# Side-chain swaps in a minibinder against a bacterial carboxypeptidase-like regulatory domain

A leucine on a loop, flanked by a phenylalanine and a glycine, was the landmark of the site on this target, a bacterial protein containing a carboxypeptidase-like regulatory domain. Short strands rich in glycine and serine lay nearby, along with loops bearing hydrophobic residues and aspartates. All structures and binding effects described here were computed, and none was measured.

Target sequence: MLCITALSMTLVQAQERTYSGVVKGSDGQPIIGASVEVVGTTVGTSTGLDGDYTIKANQGSKIKFSFLGTKSVTVTAGGSTTINVTLEDDAMGLDEVVVVAFGSTKKKDLTG

Starting binder, a 68-residue minibinder: GEVEILFYILAALVYAGDDDEAIIIAVIQAFQRNESKLSPEQKKRIKQLIKYLRRKFAERRKKKKKKG

In silico complex, binder last:
């Protein structure tokens, strides 16, 4: 007896939950106006003046955090409803970007 | 163009002070939506303005949260 229930279990019972947290930059300061979006949907929000956000997503969904001039971070919405993210500056994309992208370089504290 | 106007608005908000938090977030989001139209130099400028803005808001938030 295969029914809709079996198909639903293979899709991992999606539970909508409210995820919240703070998005910060590499300097430890909150990022104002960062984009927080659920991948594959039209659901999204932005961070406030404290870098805080609140977004509803199904557990198991991927939440993408992005800000201009920073590397985007994607996390999987898990059991913990608090997701704190640090977005690193895309500093390697400054005028100093040389052909050597694999961590060459002139930067004294180049860490990924 | 639209990006240049957004720069002027953001700079004015940073300089004038006492501005609405929602307006500033909206302007920053507009830059985000137009990221593909931004040159690398423009992105650097926006980041610098936002860094200054964070400092300025931190000072105002201290005053605003004085009772709590």
């Amino acid at each position: 007896m295969l029914c809709i229930t079996a198909l639903s279990m293979t899709l991992v019972q999606a539970q909508e939950r409210t995820y919240s947290g703070v998005v910060k930059g590499s300097d430890g300061q909150p990022i104002i106006g960062a984009s927080v979006e659920v991948v594959g949907t039209t659901v999204g929000t932005s961070t406030g003046l404290d870098g805080d956000y609140t977004i509803k997503a199904n557990q198991g969904s991927k939440i993408k955090f992005s800000f201009l001039g920073t590397k985007s971070v994607t996390v999987t919405a898990g059991g913990s409803t608090t997701i704190n993210v640090t977005l690193e500056d895309d500093a390697m994309g400054l005028d100093e970007v040389v052909v050597v992208a694999f961590g060459s370089t002139k930067k004294k504290d180049l860490t990924g | 163009g639209e990006v240049e106007i957004l720069f002027y608005i953001l700079a004015a908000l940073v300089y004038a002070g006492d501005d609405d938090e929602a307006i500033i977030i909206a302007v920053i989001q507009a830059f985000q939506r137009n990221e593909s139209k931004l040159s690398p130099e423009q992105k650097k400028r926006i980041k610098q303005l936002i860094k200054y803005l964070r400092r300025k808001f931190a000072e105002r938030r201290k005053k605003k949260k004085k009772k709590g």

The binder met the target through its second and third helices. Each step applied a set of swaps to the best binder so far, called the parent, and was judged against it. Swaps always refer to binder residues.

## Step 1. Positions 9, 18, 28 and 44

The variant with Ile9→Ala, Asp18→Glu, Ile28→Thr and Lys44→Arg had far lower predicted affinity than the parent, and its placement was uncertain. Of the replaced residues, only Ile28 in helix 2 had made substantial contact, resting on target Ile32, Gly33 and Phe67. A smaller, polar threonine plausibly suited that hydrophobic patch poorly, although its effect was not isolated.

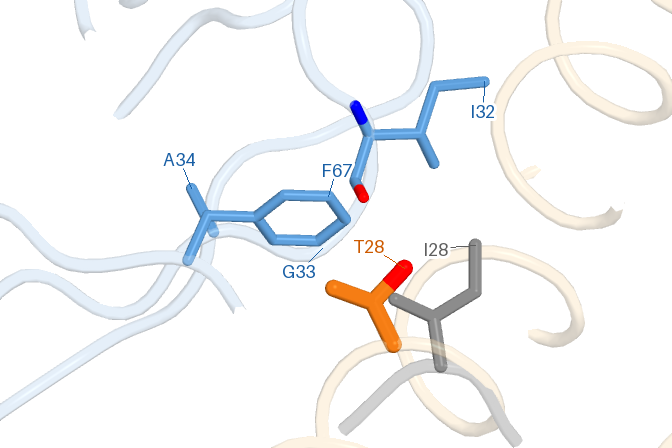
Ile28→Thr laid onto the parent's pose near target Ile32, Gly33 and Phe67, with the old side chain gray, the new one orange and target residues blue. These views use one predicted model apiece and draw its polar contacts as dashes; the description keeps to bonds found in a majority of the models.

## Step 2. Positions 25, 28 and 61

Making Ile25→Tyr, Ile28→Leu and Arg61→Lys would probably compromise binding severely, according to a prediction that yielded no reliable complex. Binder Ile25 had lain against target Gly48, and binder Arg61 had paired with target Asp50. Glycine lets a helix approach closely, so a bulky tyrosine may not have fitted, and leucine's different branching could have disturbed position 28.

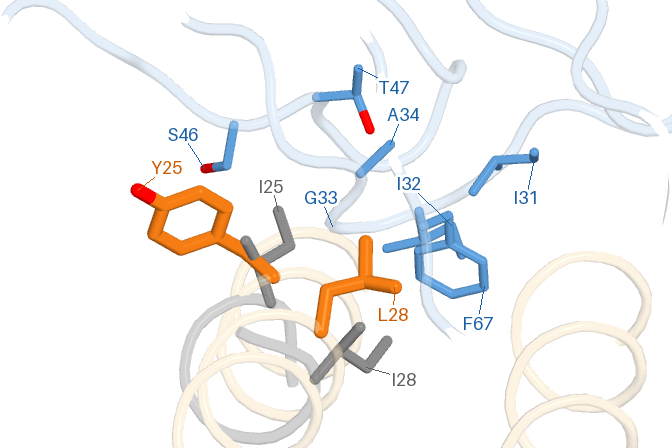
Ile25→Tyr and Ile28→Leu laid onto the parent's pose near target Ile32, Gly33, Ser46 and Phe67.

## Step 3. Positions 28, 35, 44 and 57

With Ile28→Phe, Glu35→Leu, Lys44→Asp and Phe57→Trp, the modelled grip on the target was looser than before, and the docking was again doubtful. Binder Glu35 had touched target Leu68, and binder Phe57 had covered target Leu49. Larger rings at positions 28 and 57 may have crowded the interface, but no single swap could be blamed.

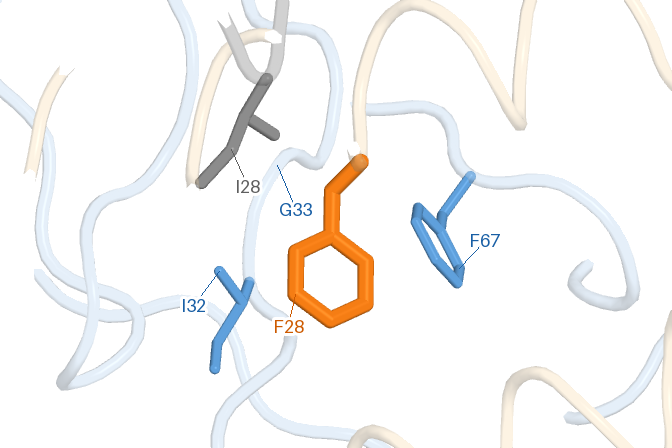
Ile28→Phe with target Ile32, Gly33 and Phe67.

## Step 4. Positions 32 and 54

Gln32→Leu with Arg54→Tyr greatly weakened predicted affinity and left no dependable binding mode. Binder Gln32 had hydrogen-bonded to target Ser35 and the backbone of Ser66 and Leu68. Binder Arg54, in helix 3, had formed a salt bridge with target Asp27 and a hydrogen bond to the Pro30 backbone. Leucine could make no side-chain hydrogen bonds and tyrosine lacked the charge, so either loss might have mattered.

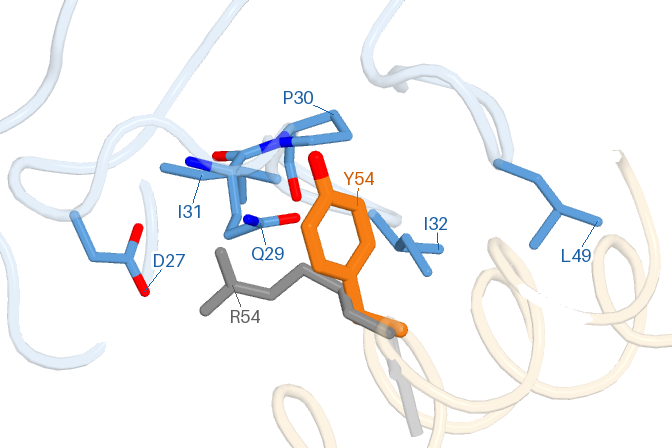
Arg54→Tyr laid onto the parent's pose near target Asp27, Gln29, Pro30 and Ile32.

## Step 5. Positions 43 and 58

The binder bearing Lys43→Ile and Ala58→Lys outperformed the parent in the prediction and replaced it. Both positions lay in helix 3. Ile43 settled against target Leu68, which the lysine had only grazed, while Lys58 reached where alanine could not, laying its chain along target Leu49 and its charge against Asp50. Binder Glu21 and Glu35 gained hydrogen bonds to the backbone of target Leu49 and Gly69, respectively, although binder Arg61 gave up its salt bridge. Both swaps matched the local chemistry, and either could have helped.

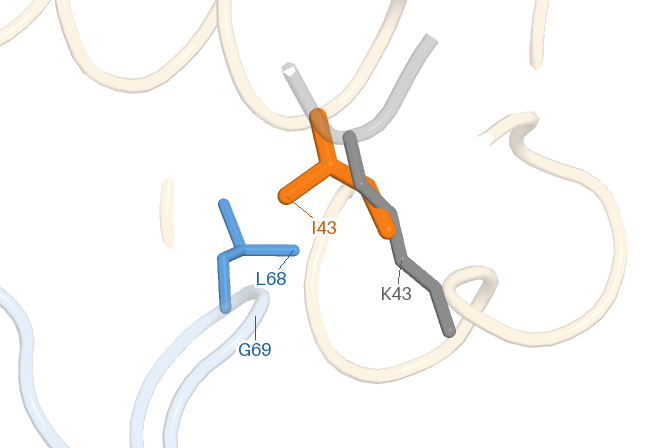
Lys43→Ile with target Leu68 and Gly69.

## Step 6. Positions 18, 31 and 47

The combination of Asp18→Gly, Phe31→Leu and Lys47→Arg was about neutral for computed binding and was not kept. Binder Arg47 preserved the salt bridge to target Asp89 and added hydrogen bonds to the backbone of Leu68 and Gly69. Binder Leu31, however, hardly reached target Leu68, which the phenylalanine had covered. A gain and a loss may have cancelled, with position 18 remaining off the interface.

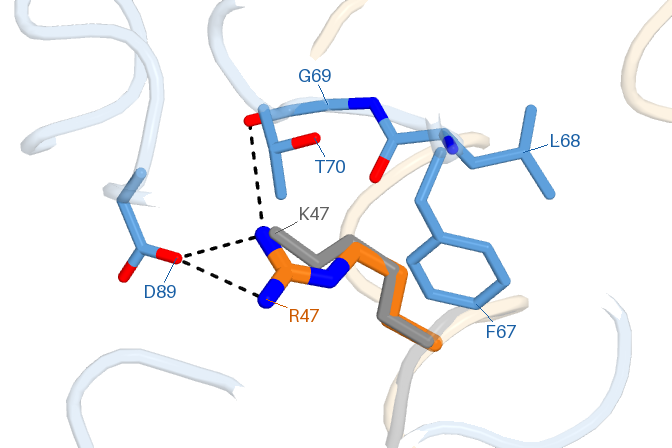
Lys47→Arg near target Leu68, Gly69 and Asp89, with the parent laid onto the new pose.

## Step 7. Positions 43, 50, 57 and 58

Predicted affinity was far lower for the variant with Ile43→Tyr, Ile50→Glu, Phe57→Asn and Lys58→Glu, which could not be placed with confidence. The swaps altered the hydrophobic neighbours of target Leu68 and Leu49 and put a charge near its Ile32 and Phe67. Binder Glu58 would also have faced target Asp50, probably turning attraction into repulsion.

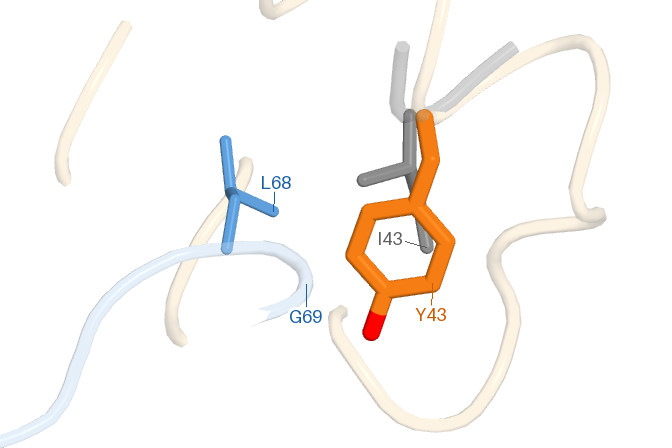
Ile43→Tyr laid onto the parent's pose near target Leu68 and Gly69.

## Step 8. Positions 32 and 57

Introducing Gln32→Met and Phe57→Leu was expected to improve binding, and this variant became the parent. Binder Met32 gave up the glutamine's hydrogen bonds and lay across target Ser66, Phe67 and Leu68, while binder Leu57 maintained contact with target Leu49. Those hydrogen bonds thus appeared dispensable, and position 57 did not seem to need a ring. Which swap supplied the gain was unresolved.

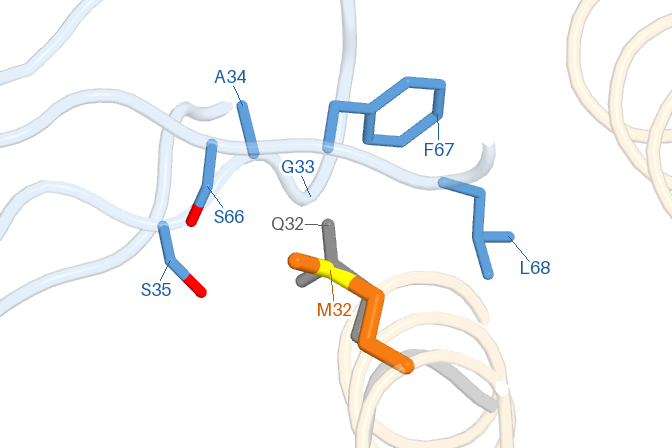
Gln32→Met with target Ser35, Ser66, Phe67 and Leu68.

## Step 9. Positions 31 and 65

The Phe31→Leu and Lys65→Ala variant had a looser predicted hold than the parent. Binder Leu31 again fell short of target Leu68. Binder Gln29 also lost its hydrogen bond to target Ser35, and binder Lys47 its contact with target Phe67. Because position 65 lay outside the interface, the smaller side chain at 31 was the likelier cause.

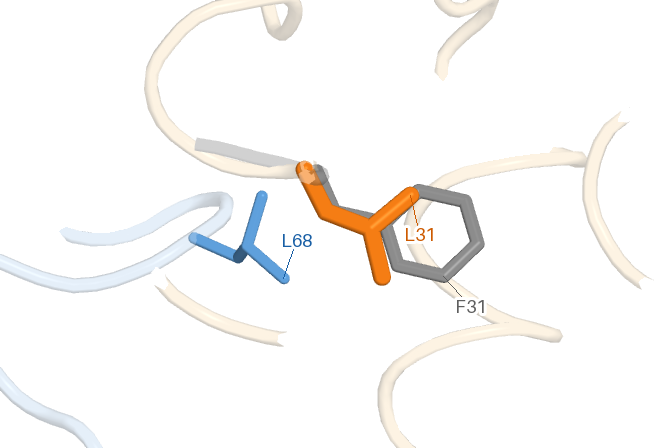
Phe31→Leu with target Leu68.

## Step 10. Positions 1, 47 and 67

Together, Gly1→Ser, Lys47→Arg and Lys67→Asn improved predicted affinity and were carried forward. Binder Arg47 retained the lysine's contacts with target Phe67, Leu68 and Asp89, and added a hydrogen bond to the Gly69 backbone. Its broad guanidinium group can serve a carboxylate and a carbonyl at once. This was a plausible source of the gain, though the other swaps, near the chain ends and off the interface, were not tested separately.

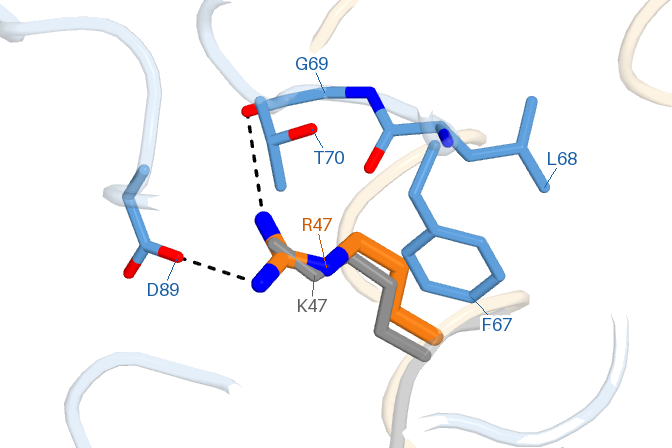
Lys47→Arg with target Phe67, Leu68, Gly69 and Asp89.

## Step 11. Positions 44 and 57

The binder carrying Lys44→Glu and Leu57→Trp underperformed the parent in the model. Binder Trp57 reached target Ile32 as well as Leu49, and binder Glu44 brushed target Leu94, but binder Arg47 lost touch with target Phe67. The larger ring may have shifted helix 3, or the charge reversal may have been unwelcome on an acidic target.

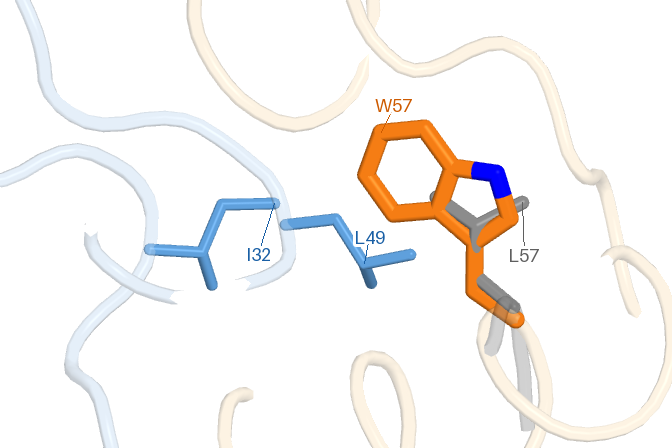
Leu57→Trp near target Ile32 and Leu49, with the parent laid onto the new pose.

## Step 12. Positions 25, 31, 43 and 61

The set Ile25→Met, Phe31→Tyr, Ile43→Val and Arg61→Tyr was predicted to be strongly destabilizing for binding, and no trustworthy complex emerged. In the parent, Ile25 had rested on target Ile32 and Gly33, Phe31 and Ile43 on target Leu68, and Arg61 on target Leu49. Reshaping all these contacts at once may have exceeded what the interface could absorb.

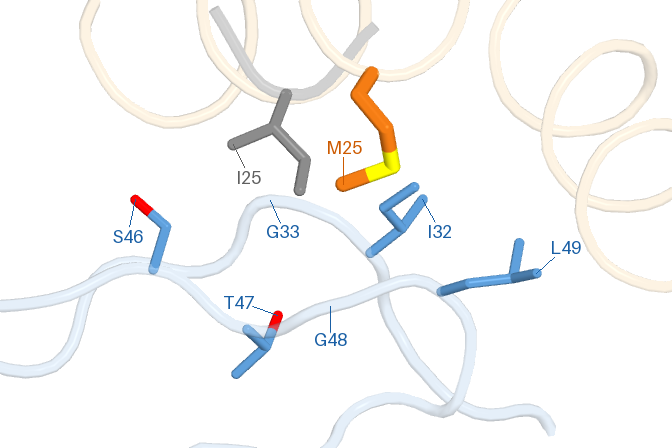
Ile25→Met laid onto the parent's pose near target Ile32, Gly33 and Ser46.

## Step 13. Positions 24, 25 and 31

The variant with Ile24→Ala, Ile25→Met and Phe31→Leu showed lower computed affinity. Binder Met25 extended to target Ser46, but Ala24 lost a marginal contact with target Ile32 and Leu31 scarcely met target Leu68. Binder Glu21 also came away from target Leu49, and binder Ile28 from target Phe67, suggesting that helix 2 sat less snugly.

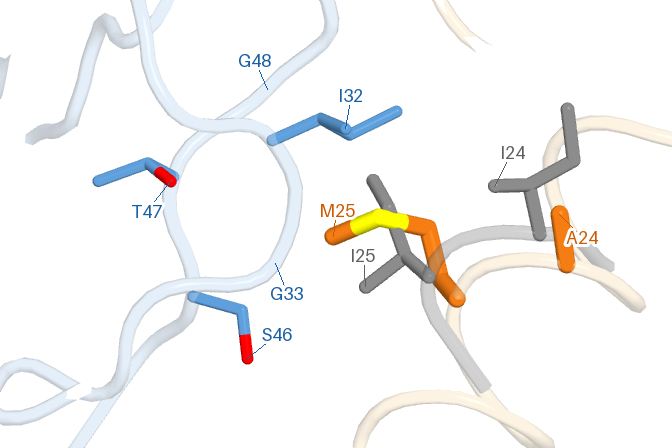
Ile25→Met and Ile24→Ala with target Ile32, Gly33 and Ser46.

## Step 14. Positions 9, 32 and 44

Applying Ile9→Ala, Met32→Gln and Lys44→Arg would probably leave binding about unchanged, and the parent was retained. Binder Gln32 recovered hydrogen bonds to target Ser35 and the backbone of Gly33 and Leu68. Polar bonding and nonpolar contact seemed roughly interchangeable here, perhaps because burying an amide costs it its bonds to water. The swaps at 9 and 44, which made no contact, were tolerated, strengthening the suspicion against Thr28 in step 1.

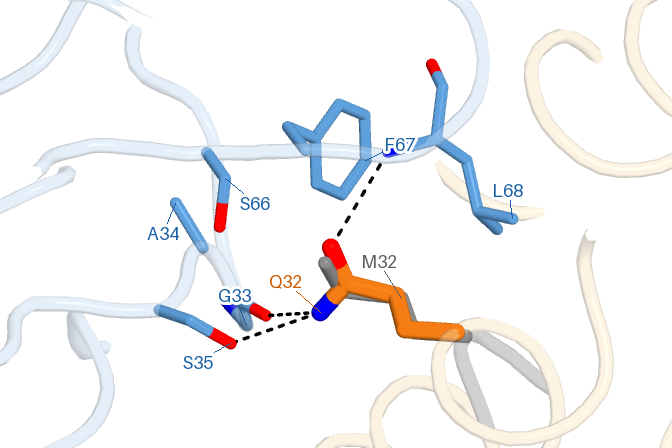
Met32→Gln with target Gly33, Ser35, Phe67 and Leu68.

## Step 15. Positions 18, 32, 37 and 65

With Asp18→Gly, Met32→Leu, Lys37→His and Lys65→Ala, the predicted grip was tighter than before, and the variant became the parent. Only binder Leu32 touched the target, meeting Ser66, Phe67 and Leu68 as methionine had. The unchanged contacts did not explain the gain, although leucine's lower flexibility might have helped. Its acceptance here pointed to Tyr54 as the likelier problem in step 4, albeit in a different background.

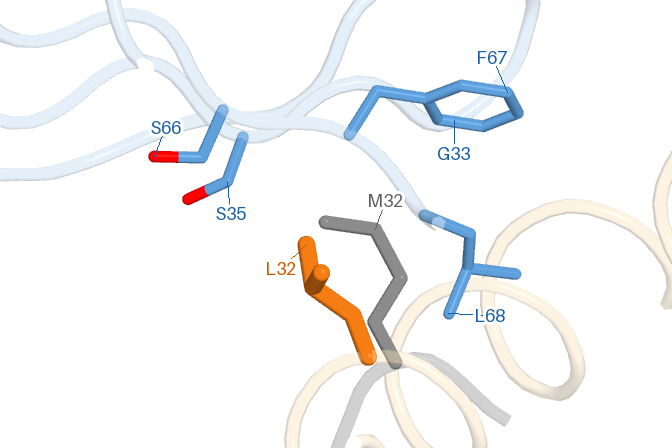
Met32→Leu with target Ser66, Phe67 and Leu68.

## Step 16. Positions 32 and 54

Leu32→Tyr with Arg54→Met sharply weakened modelled affinity. Binder Tyr32 no longer contacted target Leu68, though binder Ile46 now did. In this parent, Arg54 had spanned target Pro30, Ile32 and Leu49, hydrogen-bonded to the Leu49 backbone and paired with Asp50. Methionine kept only the nonpolar contacts with target Ile32 and Leu49, so lost polar anchoring and an ill-fitting ring were both possible causes.

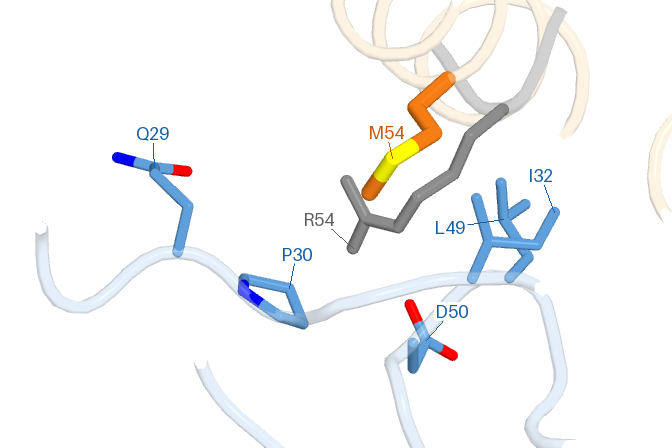
Arg54→Met with target Pro30, Ile32, Leu49 and Asp50.

## Step 17. Positions 21, 25, 32 and 54

The binder bearing Glu21→Met, Ile25→Val, Leu32→Glu and Arg54→Pro fell far behind the parent in predicted binding. Binder Met21 could not hydrogen-bond to the target Leu49 backbone, Val25 no longer reached target Ile32, and Glu32 put a charge against target Phe67 and Leu68. Binder Pro54 touched only target Ile32 and may have distorted helix 3, since binder Lys58 and Arg61 also lost their contacts.

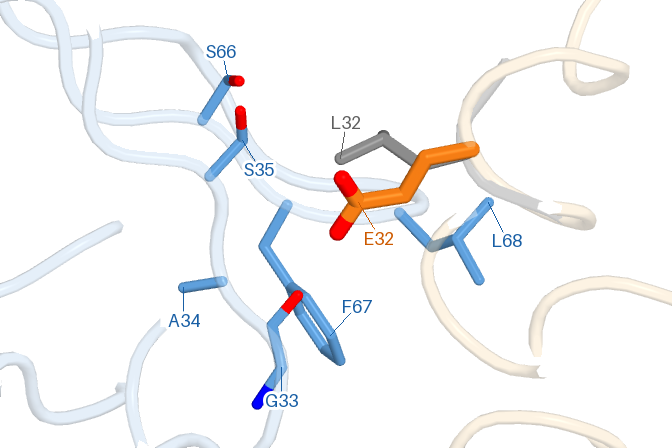
Leu32→Glu with target Ser66, Phe67 and Leu68.

## Step 18. Positions 3 and 14

The pair Val3→Ile and Val14→Leu was computed to destabilize binding, so the parent stood. Both lay in helix 1 and had no sustained contact with the target before or after. The interface offered no explanation, though an indirect effect on the binder's fold was possible.

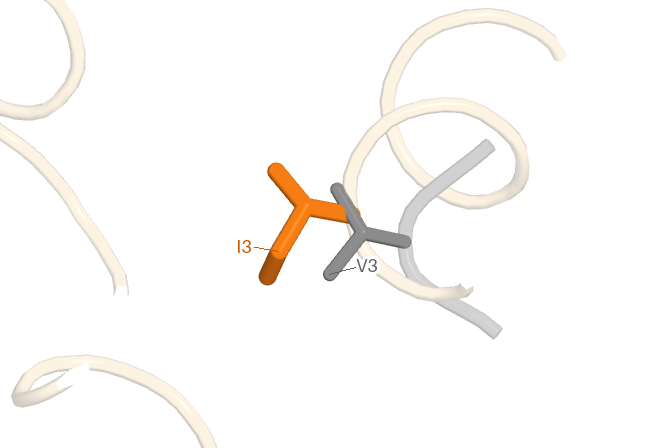
Val3→Ile, with no target residue close enough to be drawn.

## The best design and what the target favored

The best design came from step 15 and combined the swaps of steps 5, 8, 10 and 15. Its predicted binding was far better than that of the starting binder, and its interface was modelled with confidence.

Final binder: SEVEILFYILAALVYAGGDDEAIIIAVIQAFLRNESHLSPEQIKRIRQLIKYLRRKLKERRKKKAKNG

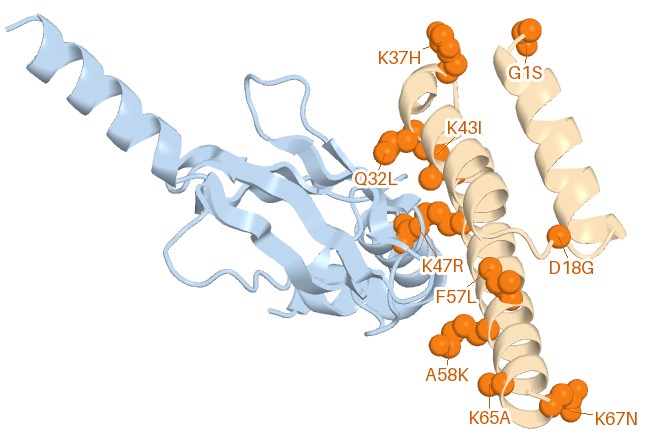
The whole final complex, with the target pale blue, the binder pale orange and side chains that differ from the start as orange spheres.

Because the swaps came in groups, the preferences at single positions remained inferences. The predictions favored a hydrophobic cluster around target Phe67 and Leu68, formed by binder Phe31, Leu32 and Ile43, with glutamine or methionine also workable at 32. Binder Ile25 and Ile28 covered target Ile32 and Gly33, and a moderately sized Leu57 sufficed against target Leu49.

Around these patches, the models favored long, positive side chains: binder Arg47 for target Asp89, Lys51 for Asp27, and Arg54 and Lys58 for Asp50, with binder Arg61 lying along target Leu49. Binder Glu21, Gln29 and Glu35 supplied hydrogen bonds to the target backbone.

The predictions argued against replacing binder Ile25, Ile28 or Arg54, shrinking Phe31, placing tyrosine at 32 or tryptophan at 57, and bringing negative charge to the hydrophobic patches or to target Asp50.